Interviewer: What is the target, and where does the binder sit?

Designer: It is an Actinomycetes protein of the Asp23 family, with a cell envelope-related function. The starting nanobody covers a largely nonpolar helical surface and an adjoining loop. All structures and outcomes here are computed predictions, not measurements.

Interviewer: The target sequence is: MTAPDLPTGTDVPTQSYGGEGTAAPDGTTADVVAAAVLAVPGVTGLHGGAFGEVGTYLPGRRVSGVRLGASTQVHVTVAMGSDVLAVAGQVRDTVSTLLGGPVEVVVEDITPTTPR

The starting nanobody, numbered sequentially along its chain, is: QLQLVESGGGLVQAGGSMRLSCAASGSLPDYIDGWHRQAPGKQRELVAAIYDGGHNYDDSVKGRFTISRDNTKNTVYLQMNSLKVEDTAVYYCARLDLGSGGKFYWGQGTQVTVSS

In silico complex, binder last:
């Protein structure tokens, strides 16, 4: 007989008022910014800087390429063949609209793309 | 065309609760819903966001506000508990279309006033 799938009767779920037991994992403002930036056409990734110095540190993880503060800094890579200034401008506009404050965008690298 | 309509705002005493609703008249395959607020003389700020895989809250509302989504009604909610005078603002729902490169759709806003 293998170990039972109900060890020592501790699996009773507690429904608590406020929905905490059913909530999806907490994200942060940096996570929302990262998702929005990655949706901009021509963005191929977030970039943490040459030494990994650009990012948001969170419990047990890090969001690269997003630094929050009085202004928000976003460091990205962009697809080769894109209008780099237009892509950076759209990243800036999207993040500024999302957060409501000033945004700096840095294009760290151009990455190859394979058109289809 | 996607349209967003907020409802549920009004006057409430400090310590009270209020629930905002945002009904969407359209569908997108990939998007982030959020609640933003703008107090008099301040910039609009993100309050909460919800997306597949998670949700996010501004630190000033964490533990007091809960964002949720009912996909069958295409509606996003913001449950606001333990309200403070500093929560007074116009609250806007927004939907960020990830499939179209970060286009925002905004509601017209609903006033929340918290009296001491």
């Amino acid at each position: 007989m293998t170990a039972p799938d109900l060890p020592t009767g501790t699996d009773v779920p507690t429904q608590s008022y406020g929905g905490e037991g059913t909530a999806a994992p907490d994200g942060t403002t940096a996570d929302v910014v990262a998702a929005a930036v990655l949706a901009v056409p021509g963005v191929t990734g977030l970039h943490g800087g040459a030494f990994g110095e650009v990012g948001t540190y969170l419990p047990g993880r890090r969001v690269s390429g997003v630094r929050l503060g009085a202004s928000t800094q976003v460091h990205v890579t962009v697809a080769m063949g894109s209008d780099v200034l237009a892509v950076a401008g759209q990243v800036r506009d999207t993040v500024s609209t999302l957060l409501g404050g000033p945004v700096e965008v840095v294009v760290e690298d151009i990455t190859p793309t394979t058109p289809r | 065309q996607l349209q967003l309509v907020e409802s549920g705002g009004g006057l409430v005493q400090a310590g009270g609760s209020m629930r905002l609703s945002c009904a969407a008249s359209g569908s997108l395959p990939d998007y982030i819903d959020g609640w933003h607020r703008q107090a008099p003389g301040k910039q609009r700020e993100l309050v909460a966001a919800i997306y597949d895989g998670g949700h996010n809250y501004d630190d000033s509302v964490k533990g007091r506000f809960t964002i949720s989504r009912d996909n069958t009604k295409n509606t996003v909610y913001l449950q606001m508990n333990s309200l403070k005078v500093e929560d007074t603002a116009v609250y806007y729902c927004a939907r960020l279309d990830l499939g179209s490169g970060g286009k925002f759709y905004w509601g017209q806003g609903t006033q929340v006033t918290v009296s001491s």

The first candidate is F104->Y. In the binder's CDR3 loop, F104 rests against target T94, T97 and L98. What's the predicted effect on binding?

Designer: Negative, and strongly so. No reliable binding pose emerges. Tyrosine adds only a hydroxyl, so I infer that this helical patch lacks room or a hydrogen-bond partner for it.

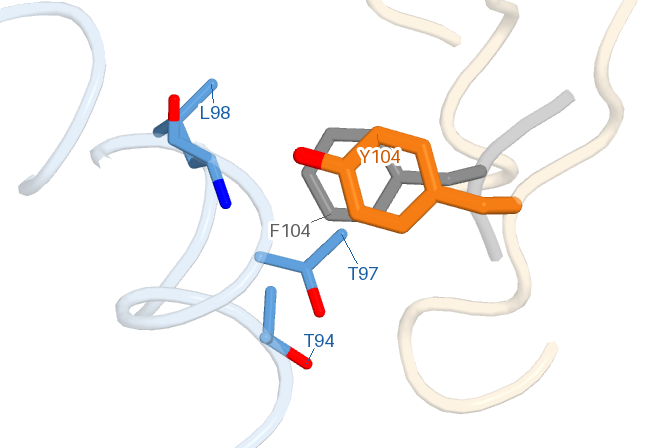
F104->Y beside target T94, T97 and L98, with the old side chain gray, the new one orange and target residues blue. Dashes in these pictures mark polar contacts in a single prediction; only those that persist from model to model count as bonds in the text.

Interviewer: Next is A49->G + H55->Q + N56->D + L98->I. Binder A49 touches target V32, H55 hydrogen-bonds to the target's A24 and G27, N56 to its T29, and binder L98 meets target A39. Is this predicted to be a weaker binder?

Designer: Yes, much weaker, with no dependable pose. Disturbed CDR2 hydrogen bonds may contribute, but no substitution can be blamed individually.

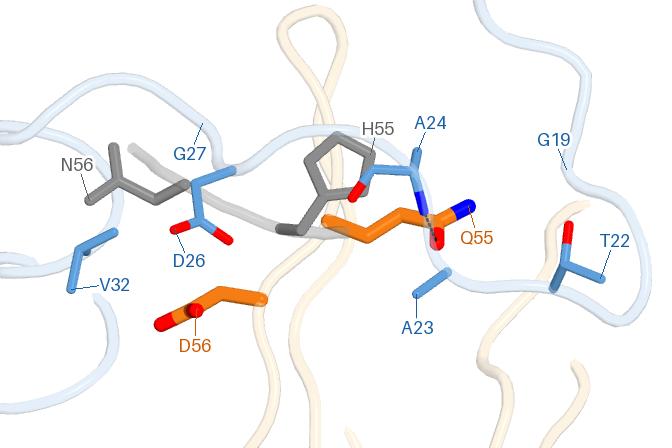
H55->Q and N56->D near target A24, D26, G27 and V32.

Interviewer: Would L98->E alone, replacing the binder's leucine against target A39, damage the interface?

Designer: Yes, predicted binding suffers badly, and the binder's placement becomes uncertain. A charged carboxylate is probably a poor partner for alanine's methyl group.

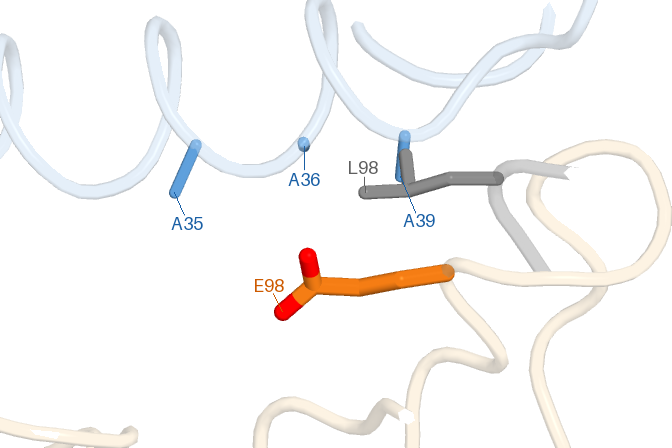
L98->E beside target A35, A36 and A39.

Interviewer: Take L98->R + G101->D + G102->N + F104->Y. Binder L98 and F104 hold the helical contacts described, while both glycines graze the target around A39. Claim: this binds better than the start. Agree or disagree?

Designer: Disagree; it is predicted to bind far worse, without a settled pose. F104->Y is harmful alone and could suffice, though the added charges may also matter.

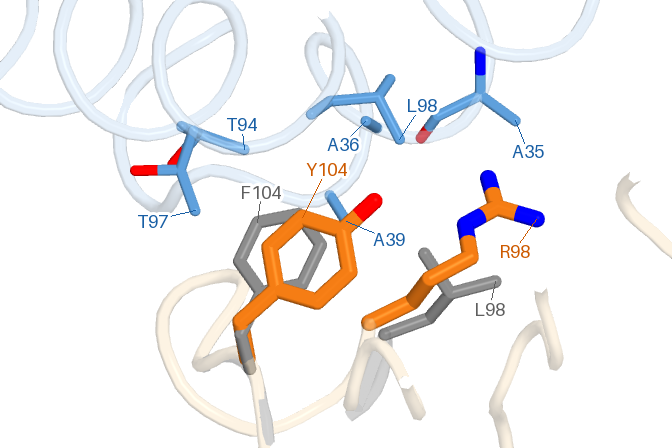
F104->Y and L98->R laid onto the earlier design's pose, near target A35, A39, T94, T97 and L98.

Interviewer: In CDR1, binder I32 only brushes target A35. What's the expected effect of I32->M?

Designer: Positive, making this the best design so far, and M32 carries forward. The pose shifts and methionine lies against target V32. Its longer, flexible side chain plausibly reaches nonpolar surface that isoleucine misses in this setting.

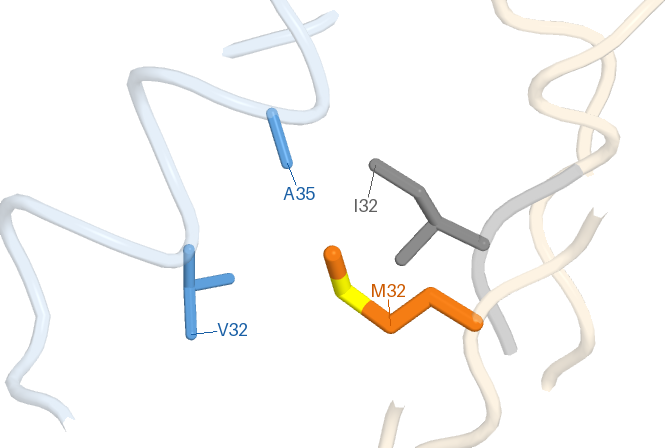
I32->M beside target V32 and A35.

Interviewer: Now Y57->V + D58->Y + G102->Q + F104->S. Binder Y57 and D58 have no lasting contact, G102 skims target A39 and T94, and F104 covers target T94, T97 and L98. I wonder whether this weakens binding.

Designer: Yes, greatly, in the prediction, which finds no convincing pose. Serine cannot cover what a phenyl ring does, a likely cost, although the other substitutions cloud the cause.

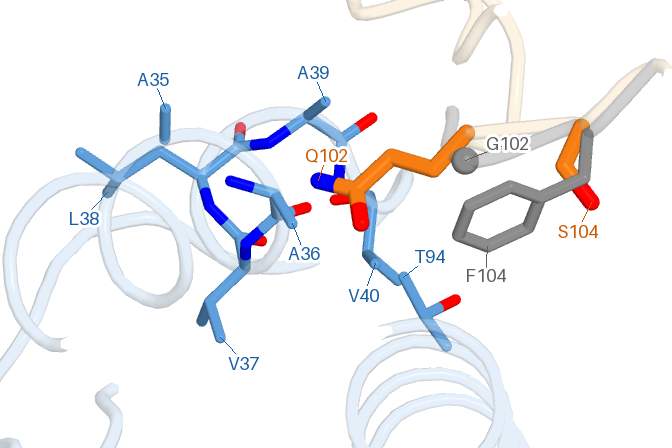
F104->S and G102->Q laid onto the earlier design's pose, near target A36, A39, V40 and T94.

Interviewer: Consider I50->Y + Y51->R + N56->Y + L98->W. On the target, these binder residues respectively touch Y17, V32, both T28 and V32, and A39. Does the combination damage the interface?

Designer: Yes, modelled binding suffers severely, leaving no trustworthy arrangement. Three contact residues grow and another gains a charge, so crowding or buried charge may be responsible.

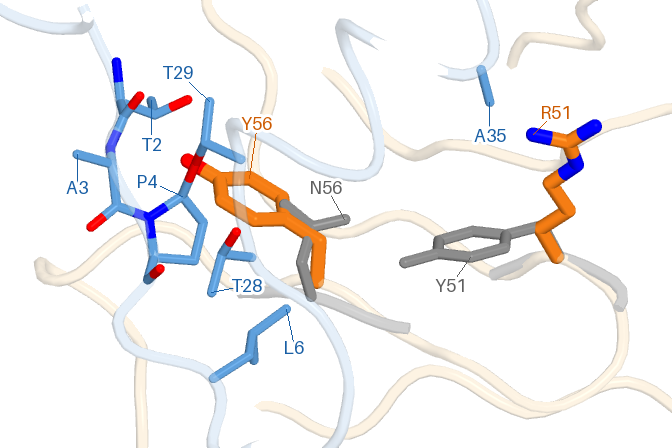
N56->Y and Y51->R laid onto the earlier design's pose, with target residues including T28, T29 and A35.

Interviewer: Then N56->D + Y57->F + G101->S + G102->E. Binder N56 meets target T28 and V32, Y57 has no stable partner, G101's backbone hydrogen-bonds to target Q90, and G102 grazes target A39 and T94. I claim this binds better. Agreed?

Designer: No; computed binding is far worse, and the pose is unresolved. New acids near nonpolar surface could be costly, as could losing flexible glycines, but the effects can't be separated.

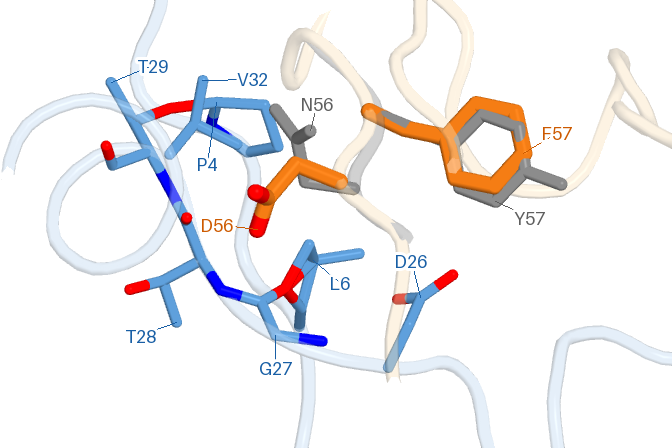
N56->D and Y57->F laid onto the earlier design's pose, near target D26, G27, T28, T29 and V32.

Interviewer: Y57->M alone replaces that CDR2 tyrosine with no consistent target contact. Its predicted effect, briefly?

Designer: Strongly positive, so M57 joins M32 in the best design so far. Methionine itself only brushes target Y17 and G18, but the binder repositions. Its Y51 gains contact with target A35, while H55 and N56 gain hydrogen bonds to target T28 and T29, respectively, and H55 loses one to target D26. The benefit seems indirect, perhaps from better seating of CDR2.

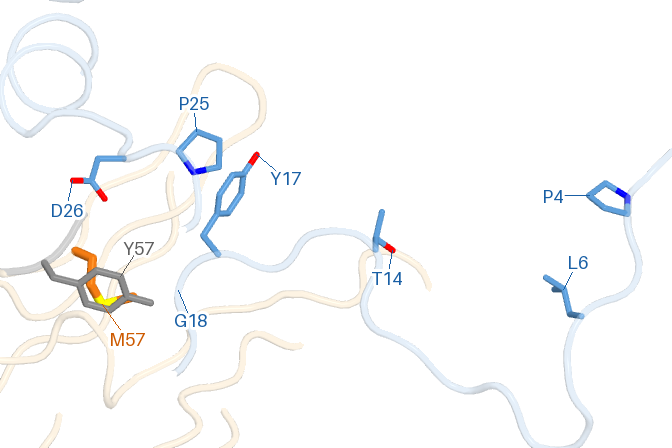
Y57->M with target residues including Y17, G18, P25 and D26.

Interviewer: Binder M32 rests on target V32. Might M32->F make a weaker binder?

Designer: Yes, a far weaker one is predicted, with no clear pose. Both residues are hydrophobic, so shape is the likelier problem: a rigid ring may not fit where methionine bends.

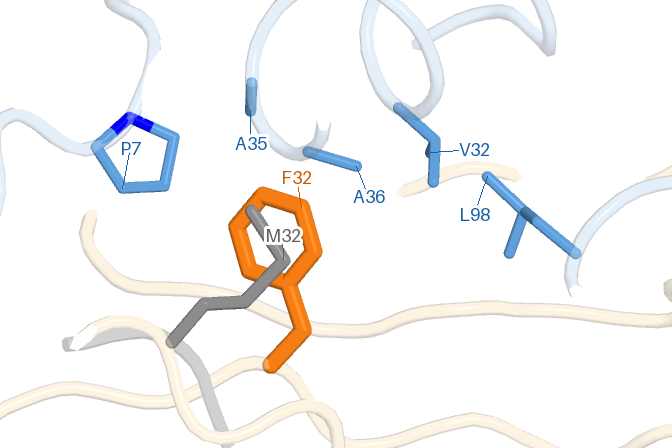
M32->F near target V32, A35 and A36.

Interviewer: Does M57->N damage the interface, given the methionine's light touch on target Y17 and G18?

Designer: No, predicted binding holds about level, and M57 stays. Asparagine grazes target T28 in a shifted pose that loses the hydrogen bonds to target T28 and T29. Those bonds therefore don't readily explain the earlier gain; removing tyrosine may matter more than adding methionine.

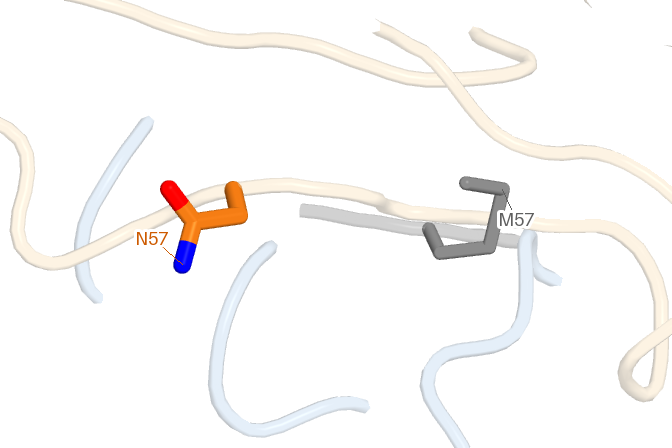
M57->N with the old binder laid onto the new pose and no target residue close enough to draw.

Interviewer: Next, M32->I + G54->A + N56->A + G102->V. Binder M32 touches target V32, and G54 has no regular partner. N56 contacts target T28, T29 and V32, hydrogen-bonding to T29, while G102 skims target A39, Q90 and T94. Claim: this beats the best design so far. Agree or disagree?

Designer: Agree, it is predicted to bind better, and all four substitutions carry forward. In a shifted pose, the restored I32 meets target V32 and A36, A54 lightly touches the target around D31, A56 sits against target T29, and V102 nestles against target A39, V40 and T94. Binder L46 gains a backbone hydrogen bond with target L99, while H55 loses its bond with target T28. Added nonpolar packing may outweigh the lost bonds, but no single substitution earns the credit.

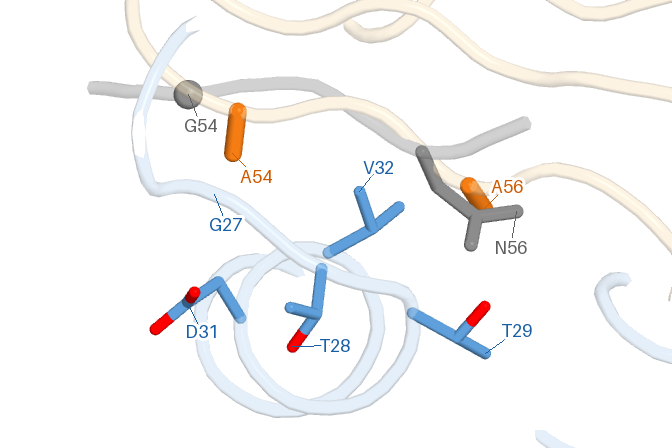
N56->A and G54->A near target G27, T28, T29, D31 and V32.

Interviewer: Binder L98 now lies against target A35 and A39. What is L98->K expected to do to binding?

Designer: Negative, by a wide margin. Lysine reaches both alanines, and some contacts appear elsewhere, but binder G101 loses its hydrogen bond to target Q90, and V102 loses its packing against target A39 and V40. As with glutamate, charge probably suits this nonpolar spot poorly.

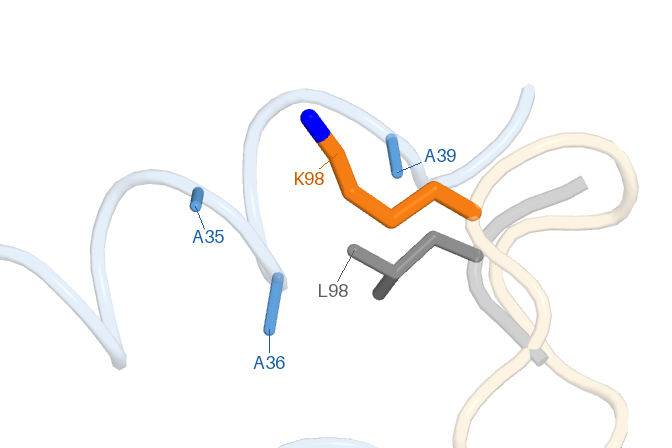
L98->K beside target A35, A36 and A39.

Interviewer: Binder G53 scarcely reaches target Y17. Could you tell me whether G53->W weakens binding?

Designer: Not weaker, just about equivalent in the prediction, so glycine stays. Tryptophan leans on target D31. There seems to be room, but a ring against a charged residue may offer little.

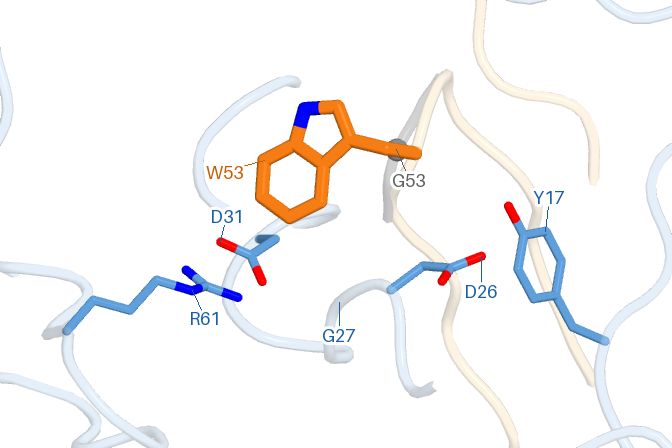
G53->W near target Y17, D26, G27, D31 and R61.

Interviewer: Binder H55 rests against target Y17 and shares a backbone hydrogen bond with target T29. Would H55->K harm the interface?

Designer: No, binding is expected to hold, though lysine isn't adopted. It only skims target G27, T28 and T29. The pose moves, and binder I50 and F65 lose contacts with target Q15, Y17 and G19. The contacts don't explain why this costs so little.

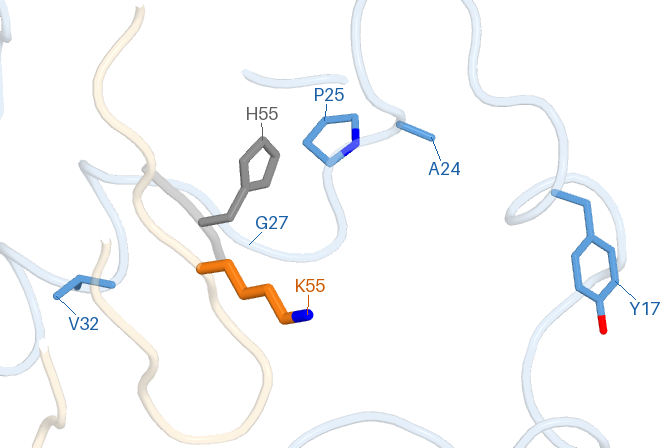
H55->K near target Y17, A24, P25, G27 and V32.

Interviewer: Binder V102 contacts target A39, V40 and T94. Suppose I claim V102->I binds better. Do you agree?

Designer: I disagree; predicted binding is about equal, and valine remains. Isoleucine keeps those contacts and adds target Q90, which suggests valine already covers the useful nonpolar surface.

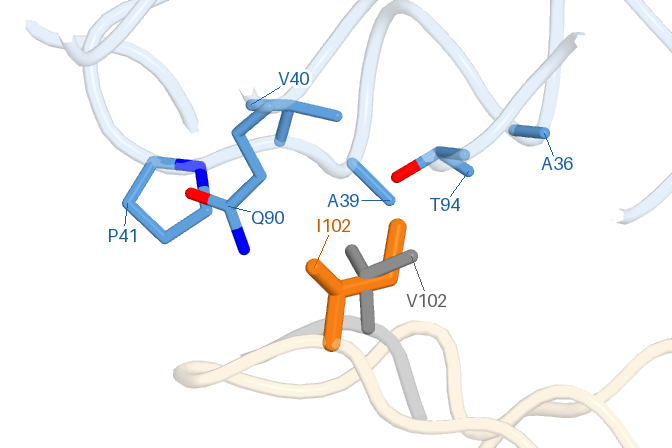
V102->I near target A39, V40, Q90 and T94.

Interviewer: Binder I50 lies against target Q15 and Y17. What's the computed effect of I50->T?

Designer: Neutral, so isoleucine is kept. Threonine makes no persistent contact, the pose shifts, and binder F65 and T66 lose their hydrogen bonds to target G19. This part of the interface may contribute only modestly.

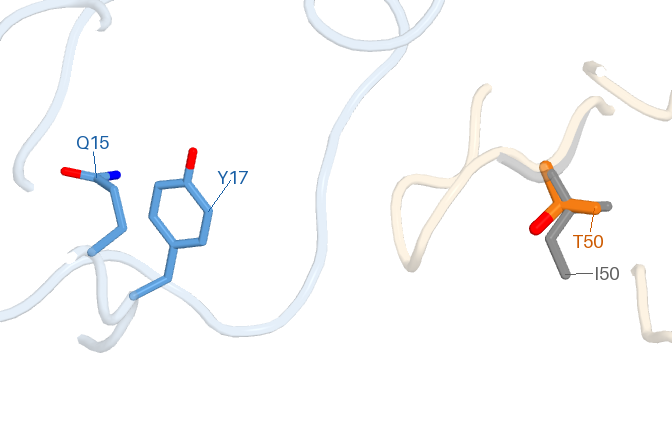
I50->T beside target Q15 and Y17.

Interviewer: Which design is best overall?

Designer: The one carrying G54->A + N56->A + Y57->M + G102->V, with binder position 32 back at isoleucine. Its predicted binding is far better than the start's, and its interface is confidently modelled. Its sequence is: QLQLVESGGGLVQAGGSMRLSCAASGSLPDYIDGWHRQAPGKQRELVAAIYDGAHAMDDSVKGRFTISRDNTKNTVYLQMNSLKVEDTAVYYCARLDLGSGVKFYWGQGTQVTVSS

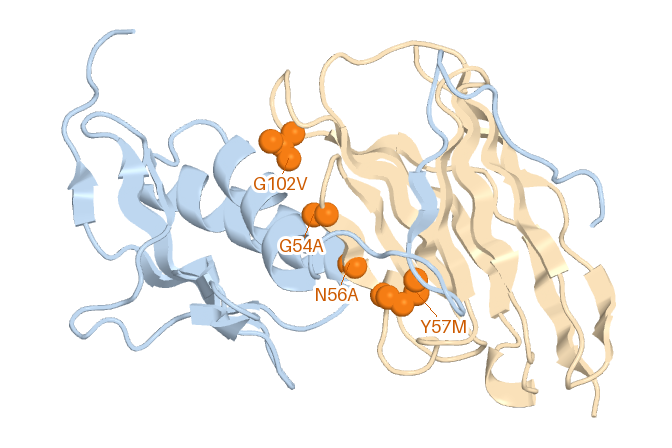
The whole final complex, with the target pale blue, the binder pale orange and side chains that differ from the start as orange spheres.

Interviewer: So what does this target want from a binder?

Designer: The predictions favor nonpolar side chains against its helices: binder F104 on target T94, T97 and L98, binder L98 on target A35 and A39, and valine or isoleucine at binder position 102 on target A39, V40 and T94. Binder position 32 suits methionine or isoleucine, depending on its neighbors.

In CDR2, they favor methionine or asparagine over tyrosine at 57 and accept alanines at 54 and 56 in combination, while 50, 53 and 55 each tolerate a quite different residue. Framework F65, I67 and R69 pair backbone to backbone with target G19, Y17 and Q15, although the G19 bond appears dispensable.

They argue against charge at binder position 98, an added hydroxyl on the ring at 104, and phenylalanine at 32.